# Reading a minibinder's interface with a DUF1659 protein

The target, a DUF1659 domain-containing protein from Lactobacillaceae: MKKSWLKTTATYTMVGAGHEKGMRRGFANLTEDLTADQVTEFGNILAELTGDTVEKVVLNDTKVIAA

The starting binder, an 88-residue minibinder: GSVRERLKKAIKEKIEGAKSKEEAGEVVLNILGIAVLRGLMPASEVKKGLAESGAHKAEDVTVDDLMDIFSKLSEKDLKELLEEVKSQ

Backbone model:
Amino acid sequence: MKKSWLKTTATYTMVGAGHEKGMRRGFANLTEDLTADQVTEFGNILAELTGDTVEKVVLNDTKVIAA
Amino acid sequence: GSVRERLKKAIKEKIEGAKSKEEAGEVVLNILGIAVLRGLMPASEVKKGLAESGAHKAEDVTVDDLMDIFSKLSEKDLKELLEEVKSQ
């Protein structure tokens, strides 16, 4: 049995005018080798284009154990 | 049509199908996220292209601005971006 990567998703929580308690922005089907730097730098782009602040990003990695 | 022209058409259809400027902005954010977070191009190149466009909000980014940002992508990467845009 081998463990293999299946998928990665990212969920950015954005805070700003009109969503002071947070608004989630999800991205699916991300590359397996996504780095924290790429996630952070895209968060900066999101913040600039929306005027919001990125409160956090949750990465969800799904792995499969199969033959 | 070329892969580049098919991508431009697909992006245009998504943006023009938007029901508001806010929704059009969401389309832009999603396409940029696909490009960066799927590893097709670095965030630094997107940021540079956005600065060159002069757009300050997602809703102000045009189809031509996006195509300029994607101008250096290989045909392989353009095809991947096209398929992801169409599947949205």

The target's site combines strand residues, including Arg25 and Phe27, a loop around Asn29 and Leu30, and a helix presenting Phe42, Ile45, Leu46 and Leu49. The binder meets it mainly with its second and third helices.

Every structure and outcome here is a computed prediction, not a laboratory measurement. Mutations are always in the binder, and each mutant is compared with the parent sequence, the best design so far.

## 1. Positions 33, 43 and 50

Q: With valine in place of Gly33, asparagine in place of Ala43 and tryptophan in place of Leu50, is predicted binding upgraded or downgraded?

A: Sharply downgraded, so the parent stays. Gly33 lies near target Phe27 and Phe42, Ala43 against target Glu41, and Leu50 against target Leu49. The mutant cannot be placed reliably on the target. All three substitutions add bulk, so crowding is plausible, but none can be singled out.

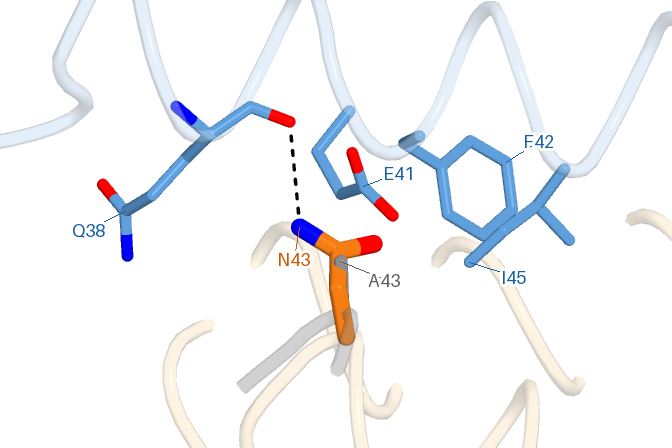
Asparagine in place of Ala43 near target Glu41, Phe42 and Ile45, with the old side chain gray, the new one orange and target residues blue. Only one of the repeated predictions is pictured each time, with dashes for its possible hydrogen bonds; some don't hold up in repeat predictions, and the text doesn't count them.

## 2. Positions 37, 43 and 84

Q: Does isoleucine in place of Leu37, with valine in place of Ala43 and asparagine in place of Glu84, cost predicted affinity?

A: Yes, a great deal, and we discard it. Ile37 keeps target Leu30 and Phe42 but trades Phe27 for Leu34, while binder Arg38 loses its packing against the target loop. Val43 additionally reaches target Ile45, and position 84 stays peripheral. Isoleucine and valine branch close to the backbone, which may fit these helical positions poorly.

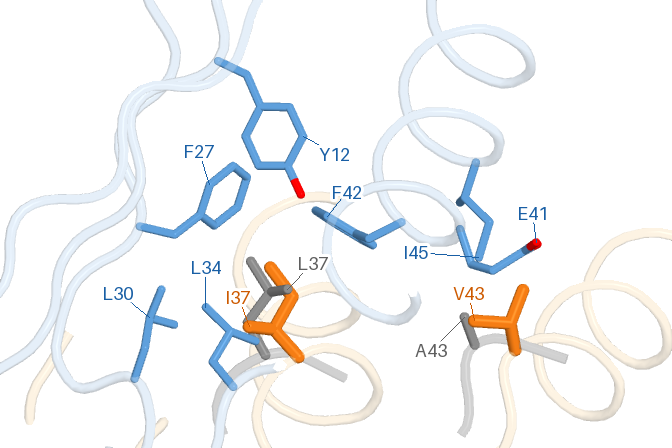
Isoleucine in place of Leu37 and valine in place of Ala43, with target Phe27, Leu30, Glu41 and Phe42.

## 3. Position 43

Q: Is it correct that arginine in place of Ala43 is predicted to outperform the parent sequence?

A: Incorrect; it does far worse, and alanine stays. Arginine keeps the contact with target Glu41, adds a salt bridge to it and reaches target Ile45. These attractive contacts do not explain the loss. Since this mutation comes alone, we can infer that a small residue may suit this spot on helix 3.

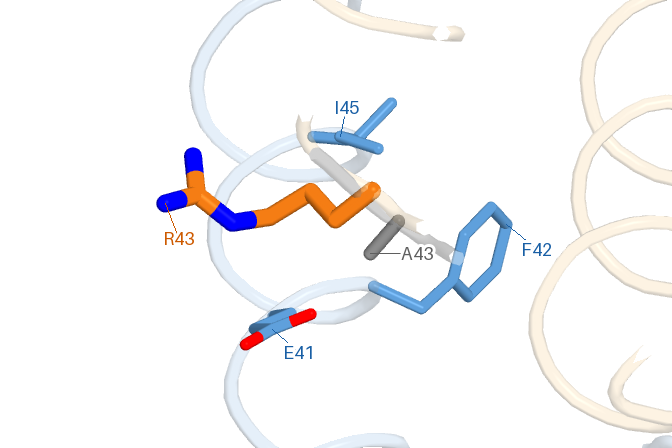
Arginine in place of Ala43, with target Glu41, Phe42 and Ile45.

## 4. Positions 29, 37 and 39

Q: Take tyrosine in place of Leu29, isoleucine in place of Leu37 and asparagine in place of Gly39. Does modelled binding match, exceed or fall short of the parent's?

A: It falls far short and is dropped. Tyr29 gains target Arg25 and Thr50 but gives up Leu49. Ile37 adds target Tyr12 and Leu34, and Asn39, in a loop, hydrogen-bonds to target Thr31, Asp33 and Gln38. As in mutant 2, binder Arg38 loses target Leu30. The shared isoleucine is a suspect, though never isolated.

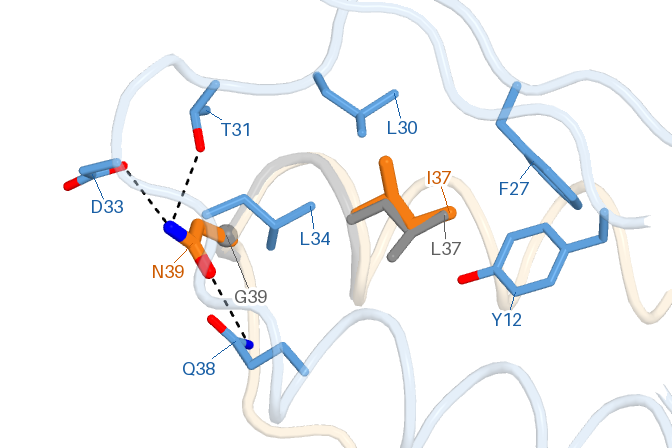
Isoleucine in place of Leu37 and asparagine in place of Gly39, with target Phe27, Leu30, Thr31, Asp33 and Gln38.

## 5. Position 26

Q: Is predicted binding lower or higher with aspartate in place of Glu26?

A: Higher, and this becomes the parent sequence. The salt bridge from helix 2 to target Arg25 survives on a shorter, less flexible side chain, which may cost less to hold in place. Binder Leu37 gains target Leu34 and Val39, Val36 gains a backbone hydrogen bond to target Gln38, and Leu32 slips off target Phe42. Most of these shifts also occur in mutant 3, so they are an incomplete explanation.

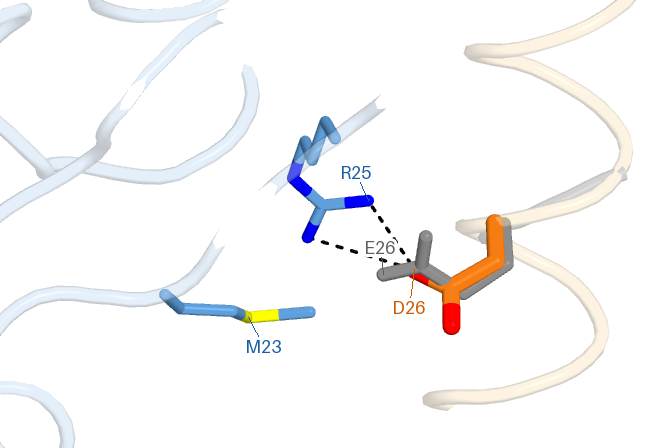
Aspartate in place of Glu26, with target Met23 and Arg25.

## 6. Position 56

Q: A colleague expects isoleucine in place of His56 to weaken binding. Does the prediction agree?

A: No, it is comparable, and we keep histidine. Both side chains only graze target Glu48 and Leu49 from a binder loop, so the hydrophobic replacement probably has little to bury itself against.

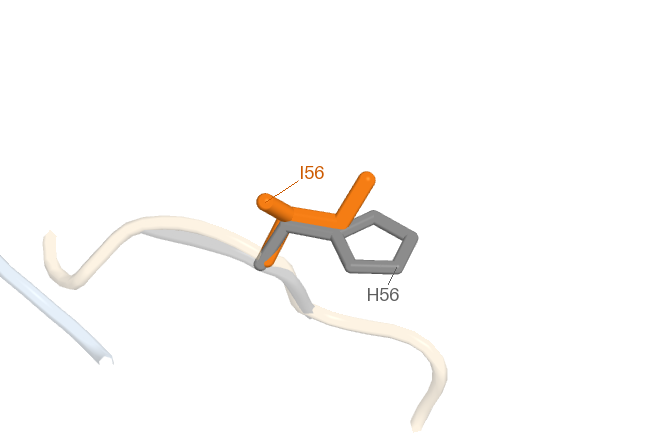
Isoleucine in place of His56, with no target residue close enough to be drawn.

## 7. Positions 56, 57 and 68

Q: Is lysine in place of His56, with arginine in place of Lys57 and asparagine in place of Asp68, a predicted upgrade or downgrade?

A: Neither; it is a sideways move, and the parent stands. Lys57 only brushes target Leu49, whereas Arg57 hydrogen-bonds to the backbone of target Glu48 and rests against Thr50. Position 56 stays marginal, and position 68, on helix 4, makes no lasting contact. Bonds at this edge may be worth little because water competes for them.

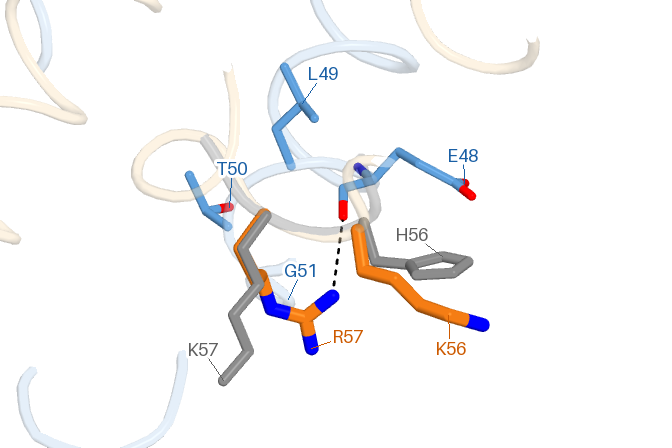
Arginine in place of Lys57 and lysine in place of His56, with target Glu48, Leu49 and Thr50.

## 8. Positions 29, 37 and 46

Q: Is predicted affinity lost with tyrosine in place of both Leu29 and Leu37, plus threonine in place of Val46?

A: Yes, heavily, and the mutant is set aside. The parent's Leu29 meets target Leu46 and Leu49, Leu37 nestles among target Phe27, Leu30 and Phe42, and Val46 meets target Ile45. No dependable bound arrangement emerges for the mutant. Each mutation brings a hydroxyl to a greasy surface, and the rings may also be too large.

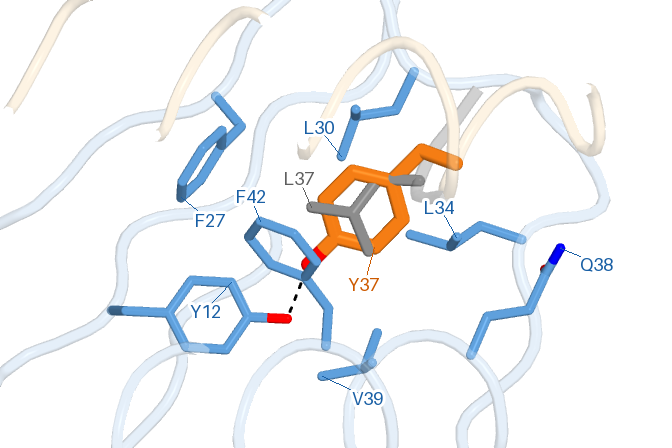
Tyrosine in place of Leu37, with target Phe27, Leu30, Leu34, Val39 and Phe42.

## 9. Positions 33, 47 and 58

Q: Consider arginine in place of Gly33, glutamate in place of Lys47 and leucine in place of Ala58. Is it correct that this beats the parent's computed binding?

A: Incorrect; it underperforms badly and is discarded. Arg33 reaches target Phe27, Leu30, Phe42 and the backbone of Ala28, while binder Leu37 loses Phe27 and Leu29 loses target Leu49. Glu47 still meets target Ile45 but brings like charge near Glu48. Leu58 keeps its backbone bond to target Leu49 and adds packing. Crowding at 33 and repulsion at 47 are both plausible causes.

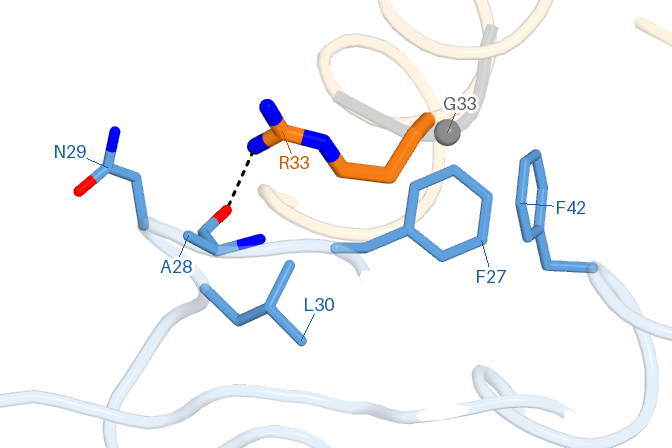
Arginine in place of Gly33, with target Phe27, Ala28, Leu30 and Phe42.

## 10. Positions 32, 46 and 50

Q: With serine in place of Leu32, isoleucine in place of Val46 and phenylalanine in place of Leu50, is the parent's predicted binding retained, exceeded or missed?

A: Retained, so nothing is carried forward. Leu32 is already marginal in this parent, and serine only skims target Phe42. Ile46 keeps target Ile45, and Phe50 adds Ile45 to its contact with Leu49. This stretch of helix 3 seems to accept somewhat larger hydrophobic groups without rewarding them.

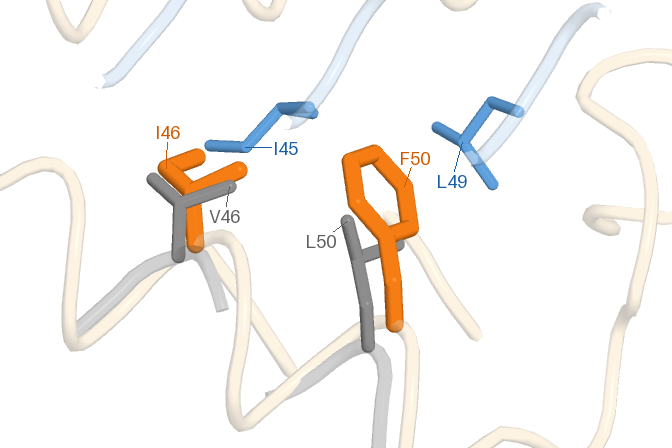
Phenylalanine in place of Leu50 and isoleucine in place of Val46, with target Ile45 and Leu49.

## 11. Positions 26, 33 and 58

Q: Is modelled binding lower or higher with tryptophan in place of Asp26, phenylalanine in place of Gly33 and tyrosine in place of Ala58?

A: Much lower, and the parent stays. Trp26 lies against target Met23 and Arg25 but cannot form the salt bridge. Phe33 presses on target Phe27, Leu30 and Phe42, while binder Leu37 loses target Val39. Tyr58 keeps the backbone bond and adds packing with target Leu49 and Thr50. The extra aromatic surface apparently cannot offset lost charge pairing, crowding or both.

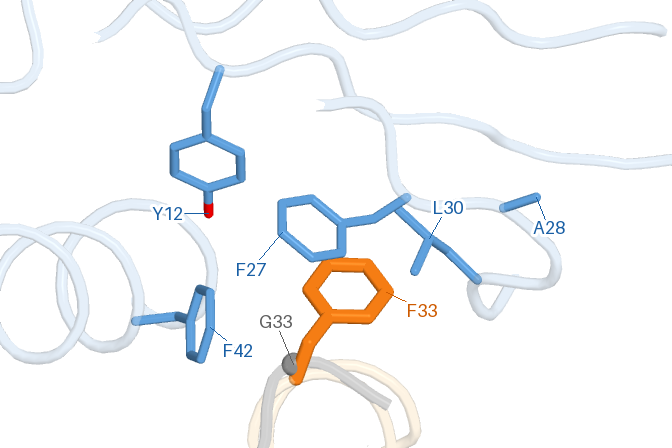
Phenylalanine in place of Gly33, with target Phe27, Leu30 and Phe42.

## 12. Position 50

Q: Our colleague thinks isoleucine in place of Leu50 will bind more poorly. Is that the prediction?

A: No, binding is comparable, and leucine remains. Either isomer rests against target Leu49. Together with mutant 10, this suggests that exact shape matters little here among moderately sized hydrophobic residues.

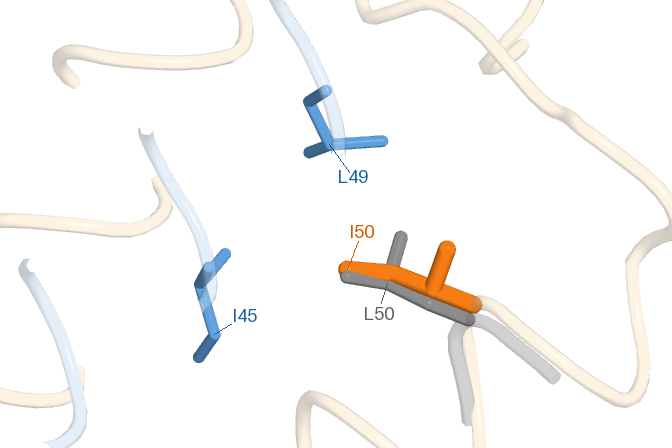
Isoleucine in place of Leu50, with target Ile45 and Leu49.

## 13. Positions 5, 30 and 84

Q: Is asparagine in place of both Glu5 and Glu84, with glutamine in place of Asn30, a predicted upgrade or downgrade?

A: An upgrade, and all three enter the parent sequence. Asn30 only grazes target Phe27; the longer glutamine lies against that ring and hydrogen-bonds to the backbone of target Gly26. Binder Leu29 gains target Arg25, and Arg38 shifts its packing from target Asn29 to Thr31. Position 5 makes no lasting contact and 84 hardly any, so Gln30 is the likeliest contributor, though it is not tested alone.

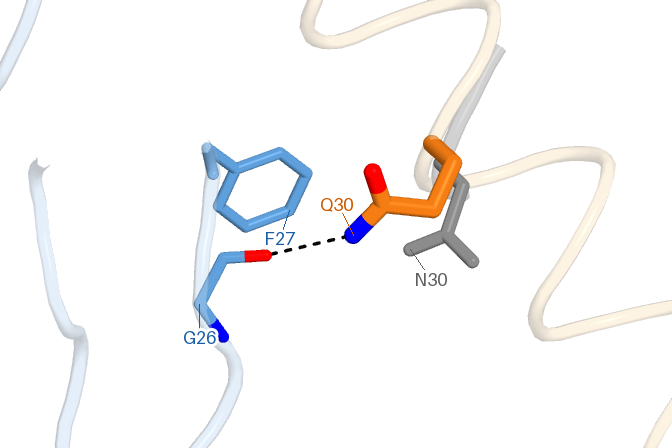
Glutamine in place of Asn30, with target Gly26 and Phe27.

## 14. Positions 32, 38 and 58

Q: Does predicted affinity drop with isoleucine in place of Leu32, tyrosine in place of Arg38 and leucine in place of Ala58?

A: Yes, steeply, and we leave the mutant behind. Ile32 now meets target Phe42, and Leu58 adds packing against target Leu49. Tyr38 keeps the bond to the backbone of target Asn29 and adds one to Ala28, but loses Thr31. The contacts offer no clear explanation, although a flexible arginine may follow this loop better than a rigid ring.

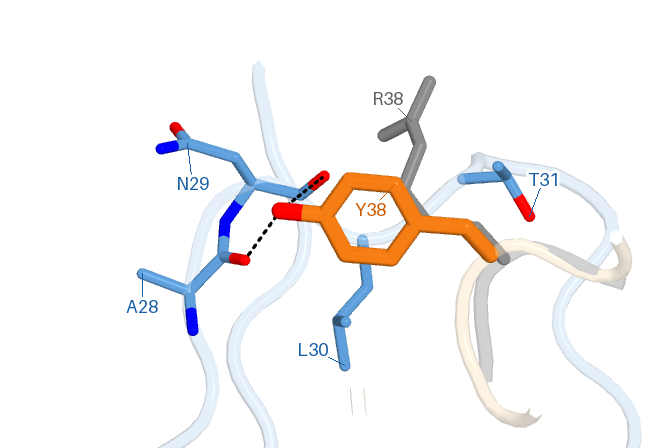
Tyrosine in place of Arg38, with target Ala28, Asn29, Leu30 and Thr31.

## 15. Position 58

Q: Is it correct that proline in place of Ala58 outperforms the parent in predicted binding?

A: Incorrect; they are on par, and alanine stays. Proline has no backbone amide hydrogen, and the loop's hydrogen bond to target Leu49 gives way to packing against that residue. Either the bond contributes little or the ring compensates.

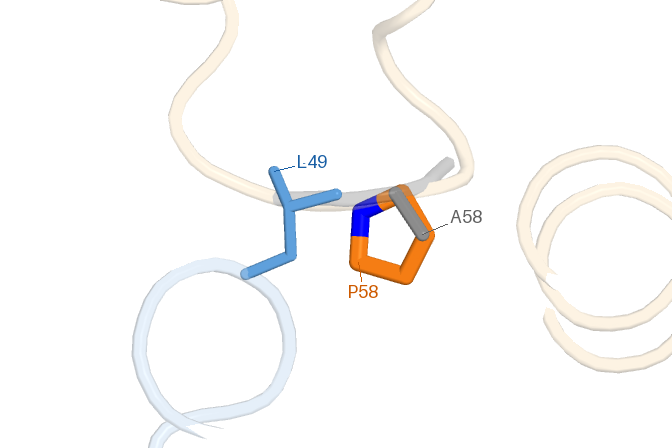
Proline in place of Ala58, with target Leu49.

## 16. Positions 26, 33 and 57

Q: With proline in place of Asp26, asparagine in place of Gly33 and glycine in place of Lys57, does computed binding match, exceed or fall short of the parent's?

A: It falls far short, so the parent stands. Pro26 loses the salt bridge to target Arg25 and may disturb helix 2. Asn33 puts a polar group against target Phe27 and Phe42, and binder Leu37 loses Phe27. Position 57 remains marginal, so suspicion rests on the other two.

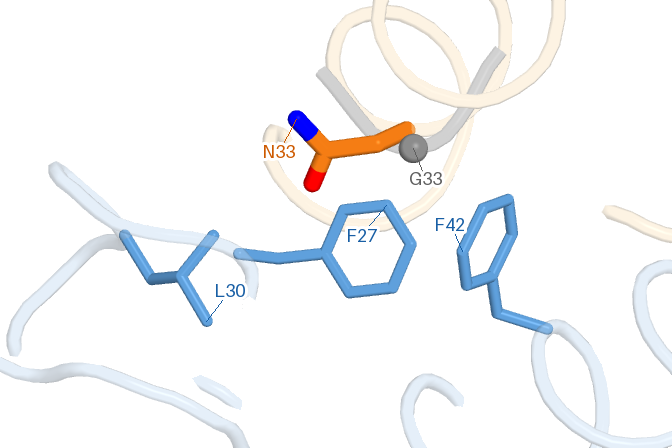
Asparagine in place of Gly33, with target Phe27, Leu30 and Phe42.

## What the target wants

The best design is mutant 13, carrying Asn5, Asp26, Gln30 and Asn84. It has a confidently modelled interface and is predicted to bind far better than the start.

Its sequence: GSVRNRLKKAIKEKIEGAKSKEEAGDVVLQILGIAVLRGLMPASEVKKGLAESGAHKAEDVTVDDLMDIFSKLSEKDLKELLENVKSQ

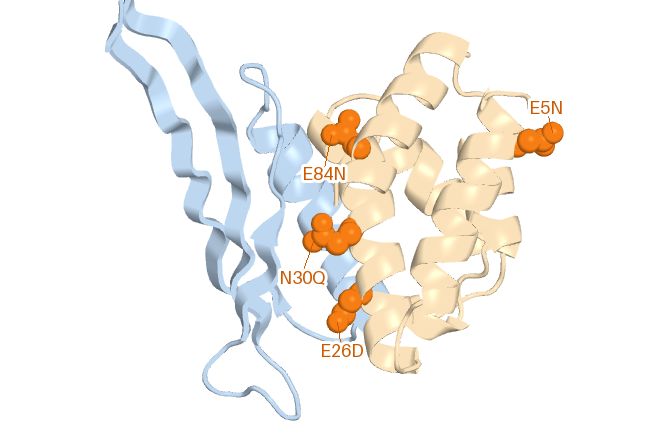
The final complex, with the target pale blue, the binder pale orange and side chains that differ from the start as orange spheres.

On binder helix 2, the predictions favor a short acid at 26 to pair with target Arg25, and probably glutamine at 30 to reach the target strand. Leu29, Val36 and Leu37 supply the hydrophobic center, with Leu37 among target Phe27, Leu30 and Phe42, while Arg38 holds the target loop. Glycine appears best at 33: every mutant with a side chain there fares far worse, though always alongside other mutations.

On helix 3, they favor alanine at 43 and moderately sized hydrophobic residues at 46 and 50, facing target Ile45 and Leu49. Loop positions 56 and 57 look tolerant, and 58 accepts alanine or proline.

The clearest thing to avoid is arginine at 43. Combined mutations also caution against replacing Leu29, Leu37 or Arg38, removing the acid at 26, placing an acid at 47 near target Glu48, or putting a bulky residue at 58. Across this site, extra contacts alone do not bring better predicted binding.